# Mutations at the interface between a nanobody and a ketoreductase domain

## The site and the starting design

The surface considered here poses a mixed chemical problem. A β-strand rich in isoleucine offers nonpolar side chains and a backbone able to pair with another strand, but the helices and loops around it are crowded with lysine and glutamate. A binder must therefore cover greasy surface while matching charges of both signs that lie close together. The target was a ketoreductase (KR) domain-containing protein from *Fusarium oxysporum*, and the sequence used may be only one domain of it. Such domains typically use NADPH to reduce ketones to alcohols.

The binder was a nanobody, a single antibody domain that contacts its target mainly through three loops, CDR1 to CDR3. Structures and binding outcomes alike were computed, and none was measured in a laboratory. Residues are numbered sequentially along each chain, not by an antibody scheme.

Target sequence: MSSYVISGVSRGIGFELLRQLSENPANSVFGLVRNKAAVETKVAAEIGRSNIYIIQADTTDPDALKKAAQVVSEKTNGTLDYIIA

Starting nanobody sequence: QVQLQESGGGLVQPGGSLRLSCSASGSGISIELMGWYRQALGKQRELVANITSGGRTSYIDSVKGRFTISRDNAKNMVYLQMNSLKPEDTAVYFCNALIRTAARRYGIDDYWGQGTQVTVSS

Here is the predicted structure of the unmutated complex.
Amino acid sequence: MSSYVISGVSRGIGFELLRQLSENPANSVFGLVRNKAAVETKVAAEIGRSNIYIIQADTTDPDALKKAAQVVSEKTNGTLDYIIA
Amino acid sequence: QVQLQESGGGLVQPGGSLRLSCSASGSGISIELMGWYRQALGKQRELVANITSGGRTSYIDSVKGRFTISRDNAKNMVYLQMNSLKPEDTAVYFCNALIRTAARRYGIDDYWGQGTQVTVSS
Repeated sequence: MSSYVISGVSRGIGFELLRQLSENPANSVFGLVRNKAAVETKVAAEIGRSNIYIIQADTTDPDALKKAAQVVSEKTNGTLDYIIA
Repeated sequence: QVQLQESGGGLVQPGGSLRLSCSASGSGISIELMGWYRQALGKQRELVANITSGGRTSYIDSVKGRFTISRDNAKNMVYLQMNSLKPEDTAVYFCNALIRTAARRYGIDDYWGQGTQVTVSS
């Protein structure tokens, strides 16, 4: 099992990483977005996999990143394998 | 609609204790992270403590050994037991939570309460 955190998943490259990495159901793929409504809709329509999590976070805010990391750590039993900016 | 409601603030002498409570209301919610921030007059809001759904805690150094965070998952409650209070702990304390709702398949959202005043003064 591998865990991935991707910032900027509403952009083309970030969204494509979300799609490709989630193809393996053993992966847990976390997307960080400031405004998540459009991304959630797009993920549901275009990917639809259950191993994707979208966390509302302003990635310029260190506190928001720390909270996201705590959620990721809890869901992955304390492991985070990859961070993609 | 998800709402966070704080209670338990007040005036206390140095060395005293207070217990803050925060309830999260809403149907079909899963609370991923809950915690407390504080903001003293003229200062930036800062984390005090938080706790994950699995019970893992984090504290800032200045409160370690004096404050204890706990949660009741069945009641969607978080508590902050504050002992050995100091004038420096005077602030508005805000409840904060990262919450997934049943209506949102993928999203984990950030929520804040309105705050409760804690004043430590002789």

In the modelled starting complex, CDR3 lay along the target strand. The backbones of Tyr106 and Ile108 in the nanobody paired with the target's Ile54, and Ile108 also paired with Gln56. The Tyr106 side chain packed on the target's Val43, Ala44, Ile52 and Ile54. Around this core, binder residues Glu32, Asp109 and Asp110 formed salt bridges with the target's Lys75, Lys36 and Lys67. CDR2 faced the target's Glu74 through Thr52, Gly54 and Arg56. This design was the first baseline, and each variant below was compared with the best design found up to that point.

## G107R

The first variant replaced Gly107, in CDR3, with arginine. It was predicted to bind far more weakly, and the baseline was kept. Gly107 had made a backbone hydrogen bond to the target's Glu40. The variant's modelled placement was too uncertain for its new contacts to be read. One plausible reason is charge: although Glu40 might have attracted arginine, the target's Lys36 was also close and would have repelled it.

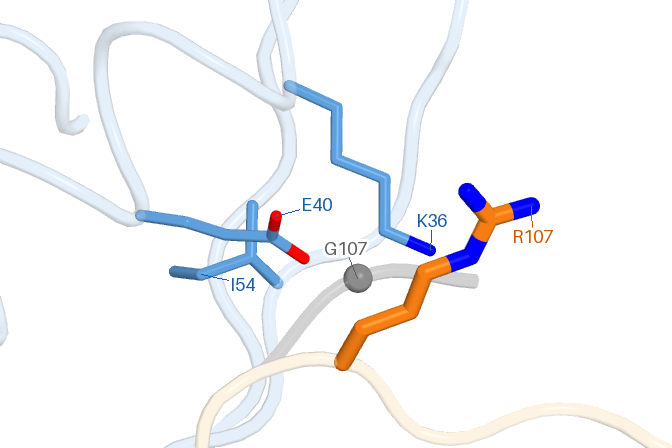
Close-up of G107R, with the old side chain in gray, the new one in orange and the target's Lys36, Glu40 and Ile54 in blue. The close-ups each come from a single predicted structure, whose polar contacts are dashed; the text counts only contacts that most of the models share.

## I108D

Ile108, the neighboring CDR3 residue, was changed to aspartate. Predicted affinity fell by a large margin, so the starting design remained the baseline. Ile108 had packed on the target's Ile55 while its backbone paired with Ile54 and Gln56. No trustworthy arrangement emerged for the variant, but a charged side chain was probably a poor substitute for a nonpolar one against Ile55.

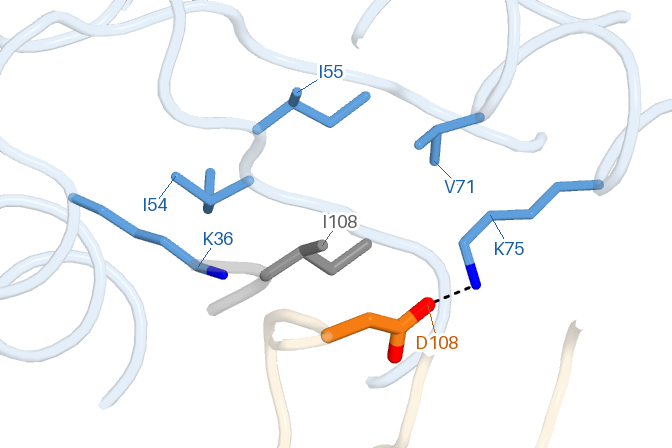
Close-up of I108D, with the target's Lys36, Ile54, Ile55, Val71 and Lys75.

## L98I, G107D and I108V

Three CDR3 mutations were then made together: L98I, G107D and I108V. By the model, this variant was far less likely to bind, and it was not carried forward. In the baseline, Leu98 packed on the target's Lys67, Gly107 held Glu40 through its backbone, and Ile108 packed on Ile55. The new contacts could not be assigned with confidence. Aspartate at 107 would have brought negative charge toward Glu40, a possible contributor, but the variant does not show which mutation did the damage.

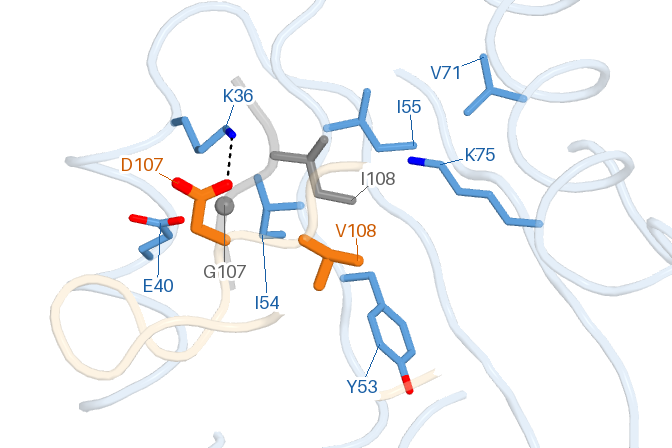
Close-up of I108V and G107D, with the target's Lys36, Glu40, Tyr53, Ile54, Ile55, Val71 and Lys75.

## R56I

In CDR2, Arg56 was replaced with isoleucine. The variant was expected to be a far weaker binder, and the baseline stood. Arg56 had formed a salt bridge with the target's Glu74. The model gave no dependable position for the new side chain, but isoleucine could have offered Glu74 neither a charge nor a hydrogen bond, which probably mattered.

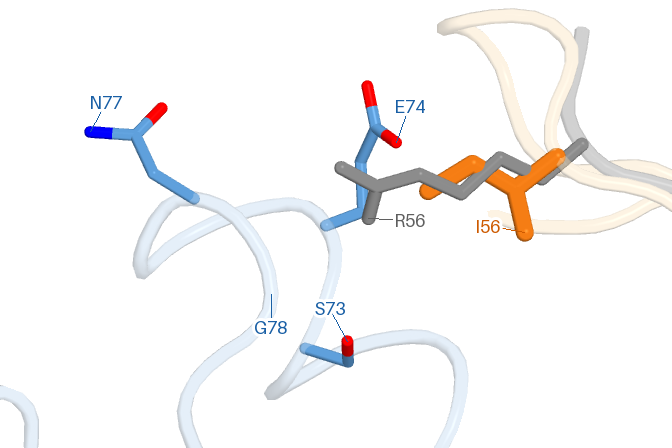
Close-up of R56I, with the target's Ser73, Glu74, Asn77 and Gly78.

## S58W, R100S and G107A

This variant combined S58W in CDR2 with R100S and G107A in CDR3. It was predicted to bind more tightly and became the new baseline. Ser58 had made little contact with the target's Gln70, whereas Trp58 packed on Lys66. Arg100 had packed on Tyr53 but sat near the like-charged Lys75, and Ser100 made no steady contact with the target. Ala107 packed on Lys36 and Glu40 in place of glycine's backbone hydrogen bond to Glu40.

Elsewhere, Leu47 in the nanobody framework gained packing on Lys66, while Tyr106 lost its packing on Ile52. Broader nonpolar contact at 58 and 107 may have helped, but the three mutations were not separated.

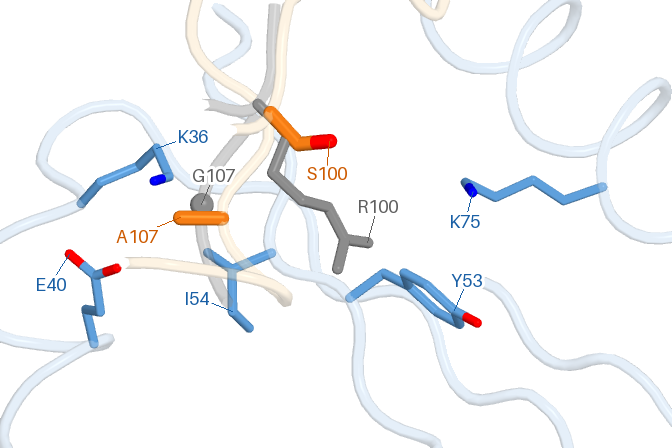
Close-up of G107A and R100S, with the target's Lys36, Glu40, Tyr53, Ile54 and Lys75.

## E32D, Y106I and D110T

Glu32 in CDR1 became aspartate, while Tyr106 and Asp110 in CDR3 became isoleucine and threonine. Predicted affinity dropped steeply, and the previous variant remained the baseline. Glu32 had packed on the target's Val71 and bridged to Lys75, Tyr106 had paired with Ile54 through its backbone, and Asp110 had formed a salt bridge with Lys67. The variant's own contacts could not be read reliably. Threonine, being uncharged, could not have kept the bridge to Lys67, but the share of the loss due to each mutation is unknown.

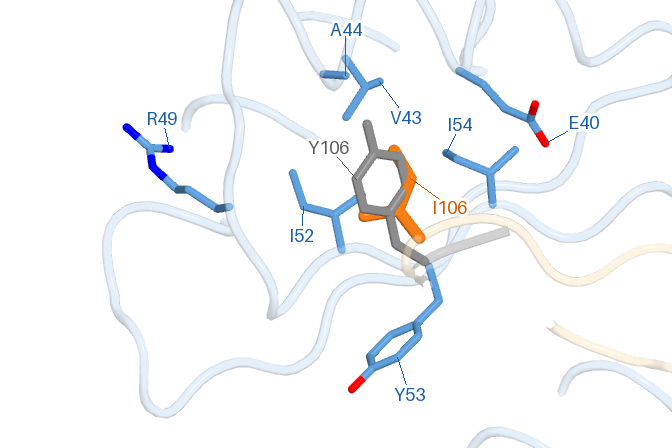
Close-up of Y106I, with the target's Glu40, Val43, Ala44, Arg49, Ile52, Tyr53 and Ile54.

## T52N

Thr52, in CDR2, was replaced with asparagine. This single mutation was expected to give a much weaker binder, and it was set aside. Thr52 had packed on the target's Gln70 and Glu74 and hydrogen-bonded to Glu74. Asn52 instead used its side chain to hydrogen-bond to the backbone of Gln70, and neighboring Asn50 gained packing on Gln70. Losing the contact with Glu74 is a likely part of the cause, although the modest change in contacts does not fully explain so large a fall.

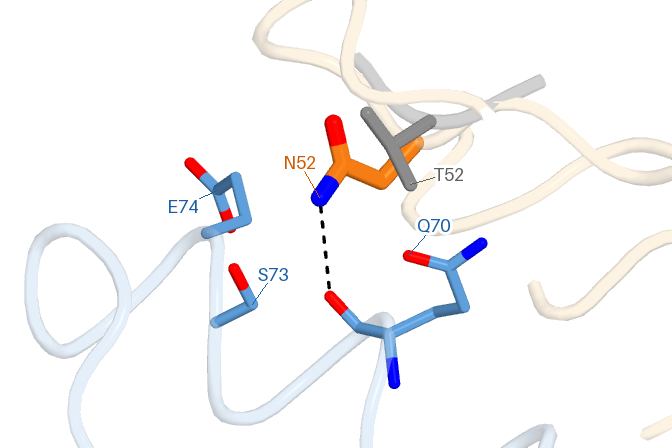
Close-up of T52N, with the target's Gln70, Ser73 and Glu74.

## Y106L and D109H

Two CDR3 residues changed here, Tyr106 to leucine and Asp109 to histidine. The model put the variant's binding about level with that of the baseline, which was retained. Leu106 kept the backbone pairing with the target's Ile54 and packed on Ser50 and Tyr53. His109 still packed on Lys36 but exchanged its predecessor's salt bridge there for a hydrogen bond to Gln56. Gains and losses may have offset each other, and the effect of either mutation alone remains unknown.

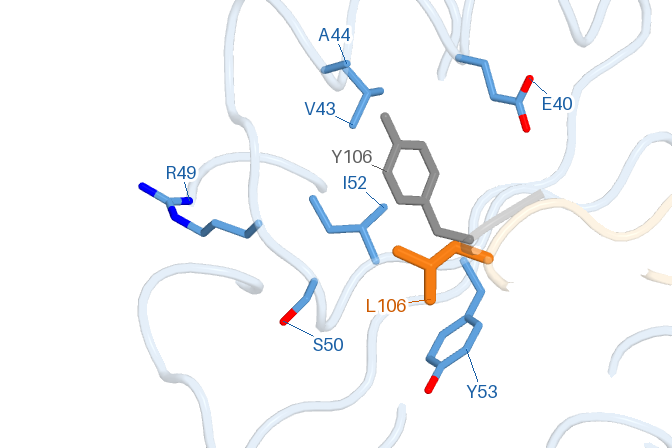
Close-up of Y106L, with the target's Glu40, Val43, Ala44, Arg49, Ser50, Ile52 and Tyr53.

## R104K and I108M

Arg104 was changed to lysine and Ile108 to methionine, both in CDR3. The pair was predicted to bind far more weakly, leaving the baseline in place. Arg104 had bridged to the target's Glu40, and Lys104 only packed against it, still close to the like-charged Lys36. Met108 kept its pairing with Ile54 but lost both the pairing with Gln56 and the packing on Ile55, reaching Val71 and Lys75 instead. The weaker hold on the strand may have contributed, but the mutations were not tested apart.

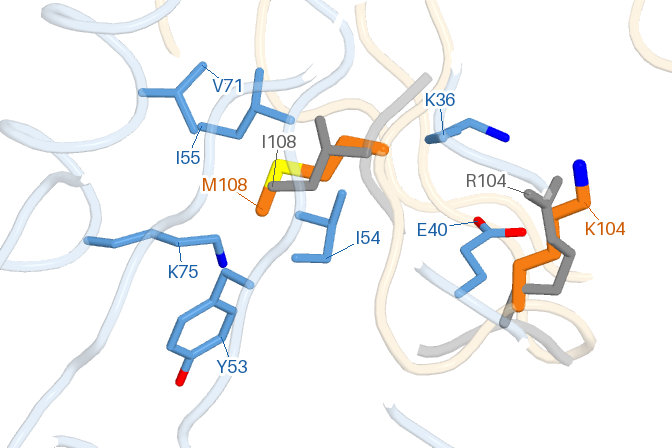
Close-up of I108M and R104K, with the target's Lys36, Glu40, Tyr53, Ile54, Ile55, Val71 and Lys75.

## A107S

Ala107, introduced with the current baseline, was replaced with serine. Predicted affinity was essentially unchanged, so alanine was kept. Where Ala107 had packed on the target's Lys36 and Glu40, Ser107 hydrogen-bonded to both. The polar contacts apparently compensated for the lost packing without adding to it.

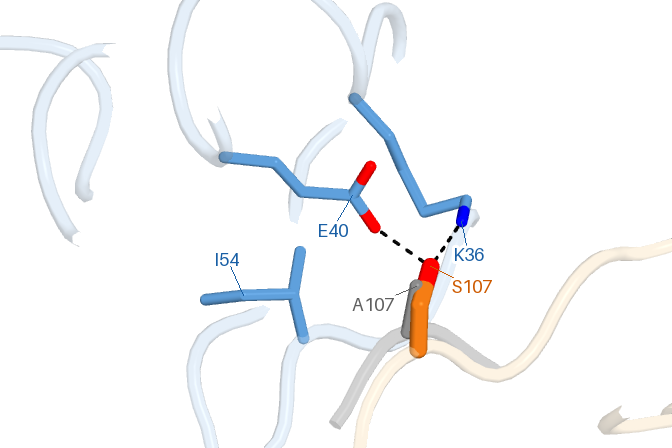
Close-up of A107S, with the target's Lys36, Glu40 and Ile54.

## G54E, R105N and I108V

This variant joined G54E in CDR2 to R105N and I108V in CDR3. By the model it was much less likely to bind, and the baseline did not change. Gly54 had made a backbone hydrogen bond to the target's Glu74, Arg105 had packed on Ser50, and Ile108 had packed on Tyr53 and Ile55. The predicted placement was too doubtful to show what replaced these contacts. Glu54 would have set negative charge near Glu74, a plausible source of repulsion, but the other two mutations could also have contributed.

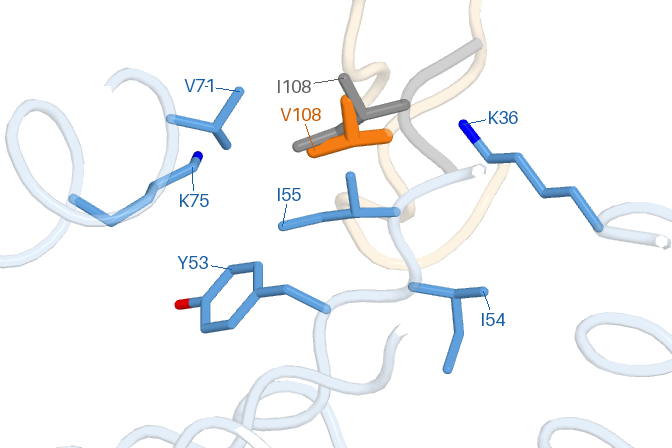
Close-up of I108V, with the target's Lys36, Tyr53, Ile54, Ile55, Val71 and Lys75.

## A107L

Position 107 was next changed from alanine to leucine, with nothing else altered. The variant was expected to be a stronger binder and became the new baseline. Leu107 packed on the target's Lys36 and Ile54, and its backbone hydrogen-bonded to Glu40. The backbones of Arg105 and Tyr106 gained hydrogen bonds to Glu40 as well, and Arg104 no longer sat close to Lys36. The larger nonpolar side chain probably helped by covering Ile54, which alanine had not reached.

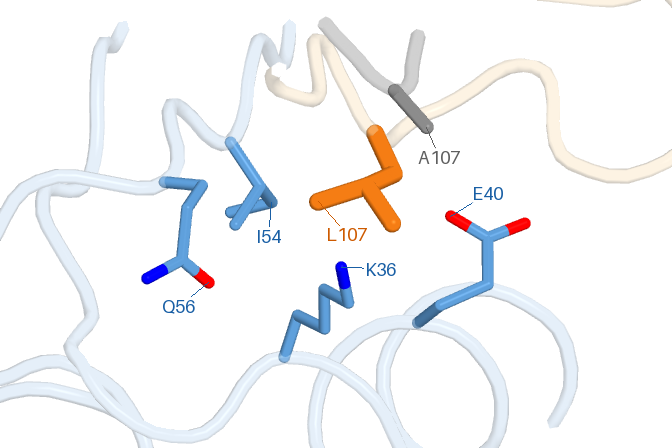
Close-up of A107L, with the target's Lys36, Glu40, Ile54 and Gln56.

## G54E and I108N

Gly54 was again changed to glutamate, this time alongside I108N. Predicted affinity fell sharply, and the Leu107 design remained the baseline. The mutations affected the backbone hydrogen bond from Gly54 to the target's Glu74 and the packing of Ile108 on Ile55. Neither new side chain could be placed with confidence. Polar asparagine was probably ill suited to Ile55, and glutamate to Glu74, but their effects cannot be separated.

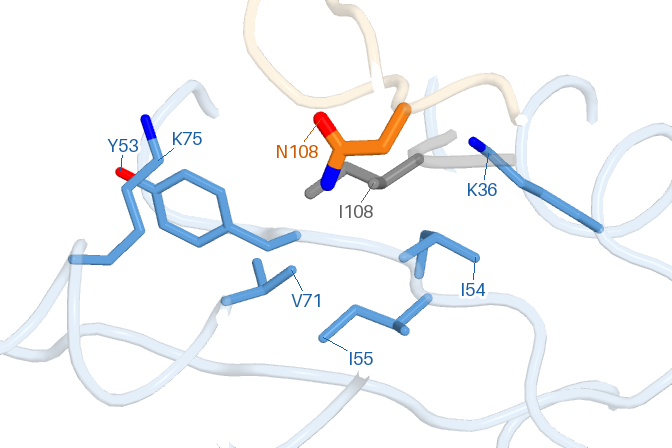
Close-up of I108N, with the target's Lys36, Tyr53, Ile54, Ile55, Val71 and Lys75.

## S53R and R105G

Ser53 in CDR2 became arginine, and Arg105 in CDR3 became glycine. The variant was predicted to bind more weakly, though without the collapse seen in several others, and it was not adopted. Arg53 made no more of the target's Glu74 than serine had, with only marginal contact in either case. Gly105 lost the backbone hydrogen bond to Glu40. Tyr106 lost its own backbone hydrogen bond there, its side-chain hydrogen bond to the backbone of Arg49 and its packing on Ile52. The visible losses thus clustered around 105 and 106, which suggests, but does not prove, that R105G was the costlier mutation.

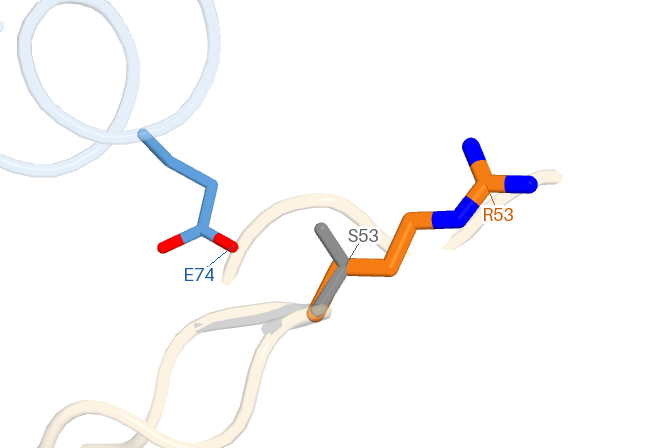
Close-up of S53R, with the target's Glu74.

## E32F, W58E and Y106N

One mutation fell in each loop: E32F in CDR1, W58E in CDR2 and Y106N in CDR3. The model predicted far weaker binding, and the baseline was kept. Phe32 packed on the target's Val71 and Lys75 but gave up the salt bridge to Lys75. Glu58 exchanged tryptophan's packing on Lys66 for a salt bridge with it. Asn106 kept the pairing with Ile54 but lost the tyrosine's packing on Val43 and Ala44. Asparagine's smaller, polar side chain may explain that last loss, but the overall fall belongs to the three mutations jointly.

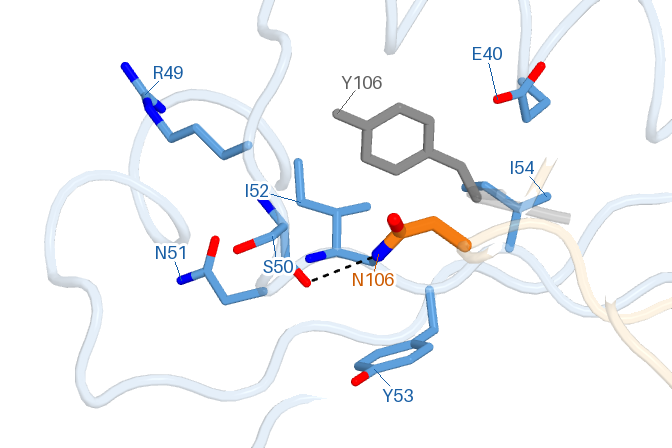
Close-up of Y106N, with the target's Glu40, Arg49, Ser50, Asn51, Ile52, Tyr53 and Ile54.

## R56N and S100R

The last variant changed Arg56 to asparagine and returned position 100 from serine to arginine. It was predicted to bind more tightly than the baseline and replaced it. By this stage Arg56 had only marginal contact with the target's Glu74, whereas Asn56 hydrogen-bonded to it. Arg100 again sat near the like-charged Lys75, with no favorable contact evident. The new hydrogen bond is the clearer candidate for the gain, but the two mutations were not tested separately.

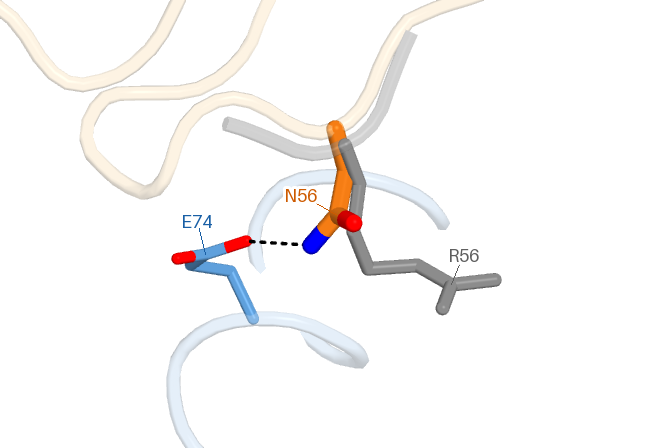
Close-up of R56N, with the target's Glu74.

## The final design

This variant was the best of the series, and its predicted binding was far stronger than that of the starting design. It differed from the start by R56N, S58W and G107L, with the original Arg100 restored.

Final nanobody sequence: QVQLQESGGGLVQPGGSLRLSCSASGSGISIELMGWYRQALGKQRELVANITSGGNTWYIDSVKGRFTISRDNAKNMVYLQMNSLKPEDTAVYFCNALIRTAARRYLIDDYWGQGTQVTVSS

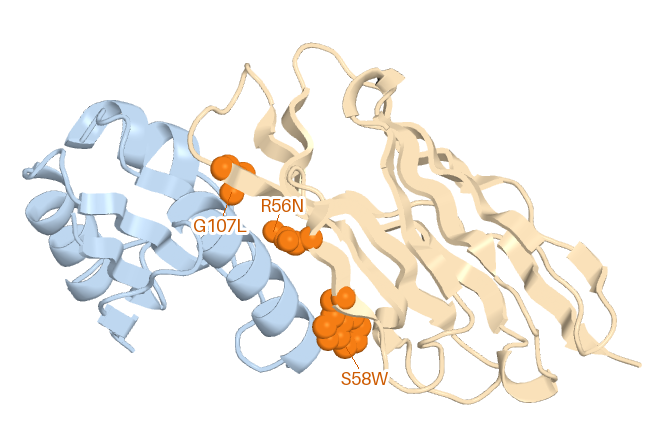
The whole final complex, with the target in pale blue, the binder in pale orange and the side chains that differ from the start as orange spheres.

## What this target wants from a binder

The predictions favor a CDR3 that pairs with the target strand at Ile54 and Gln56 and covers its nonpolar side chains. Isoleucine is the preferred residue at 108. Aspartate alone was severely unfavorable there, and the variants carrying valine, methionine or asparagine also fell far, though always with other mutations present. At 107, a medium-sized nonpolar side chain is favored: leucine improved on alanine, serine merely matched alanine, and arginine was strongly disfavored in place of the original glycine. Tyrosine serves well at 106, but leucine may be tolerated, since it held level when paired with D109H.

Around the strand, the predictions favor matching the target's charges. Acidic residues at 32, 109 and 110 suit Lys75, Lys36 and Lys67, although the evidence at each comes only from combined mutations, and histidine at 109 was not clearly harmful. Facing Glu74, the model prefers threonine at 52 and a side chain at 56 that can bond with the glutamate. Isoleucine at 56 was costly, while asparagine appeared in the best design. Glutamate at 54 is best avoided, with the reservation that it was never tested alone.

Tryptophan at 58 is a reasonable choice for packing on Lys66, but its separate contribution is unknown. Position 100 remains unresolved, because both serine and arginine arrived in variants with improved predictions.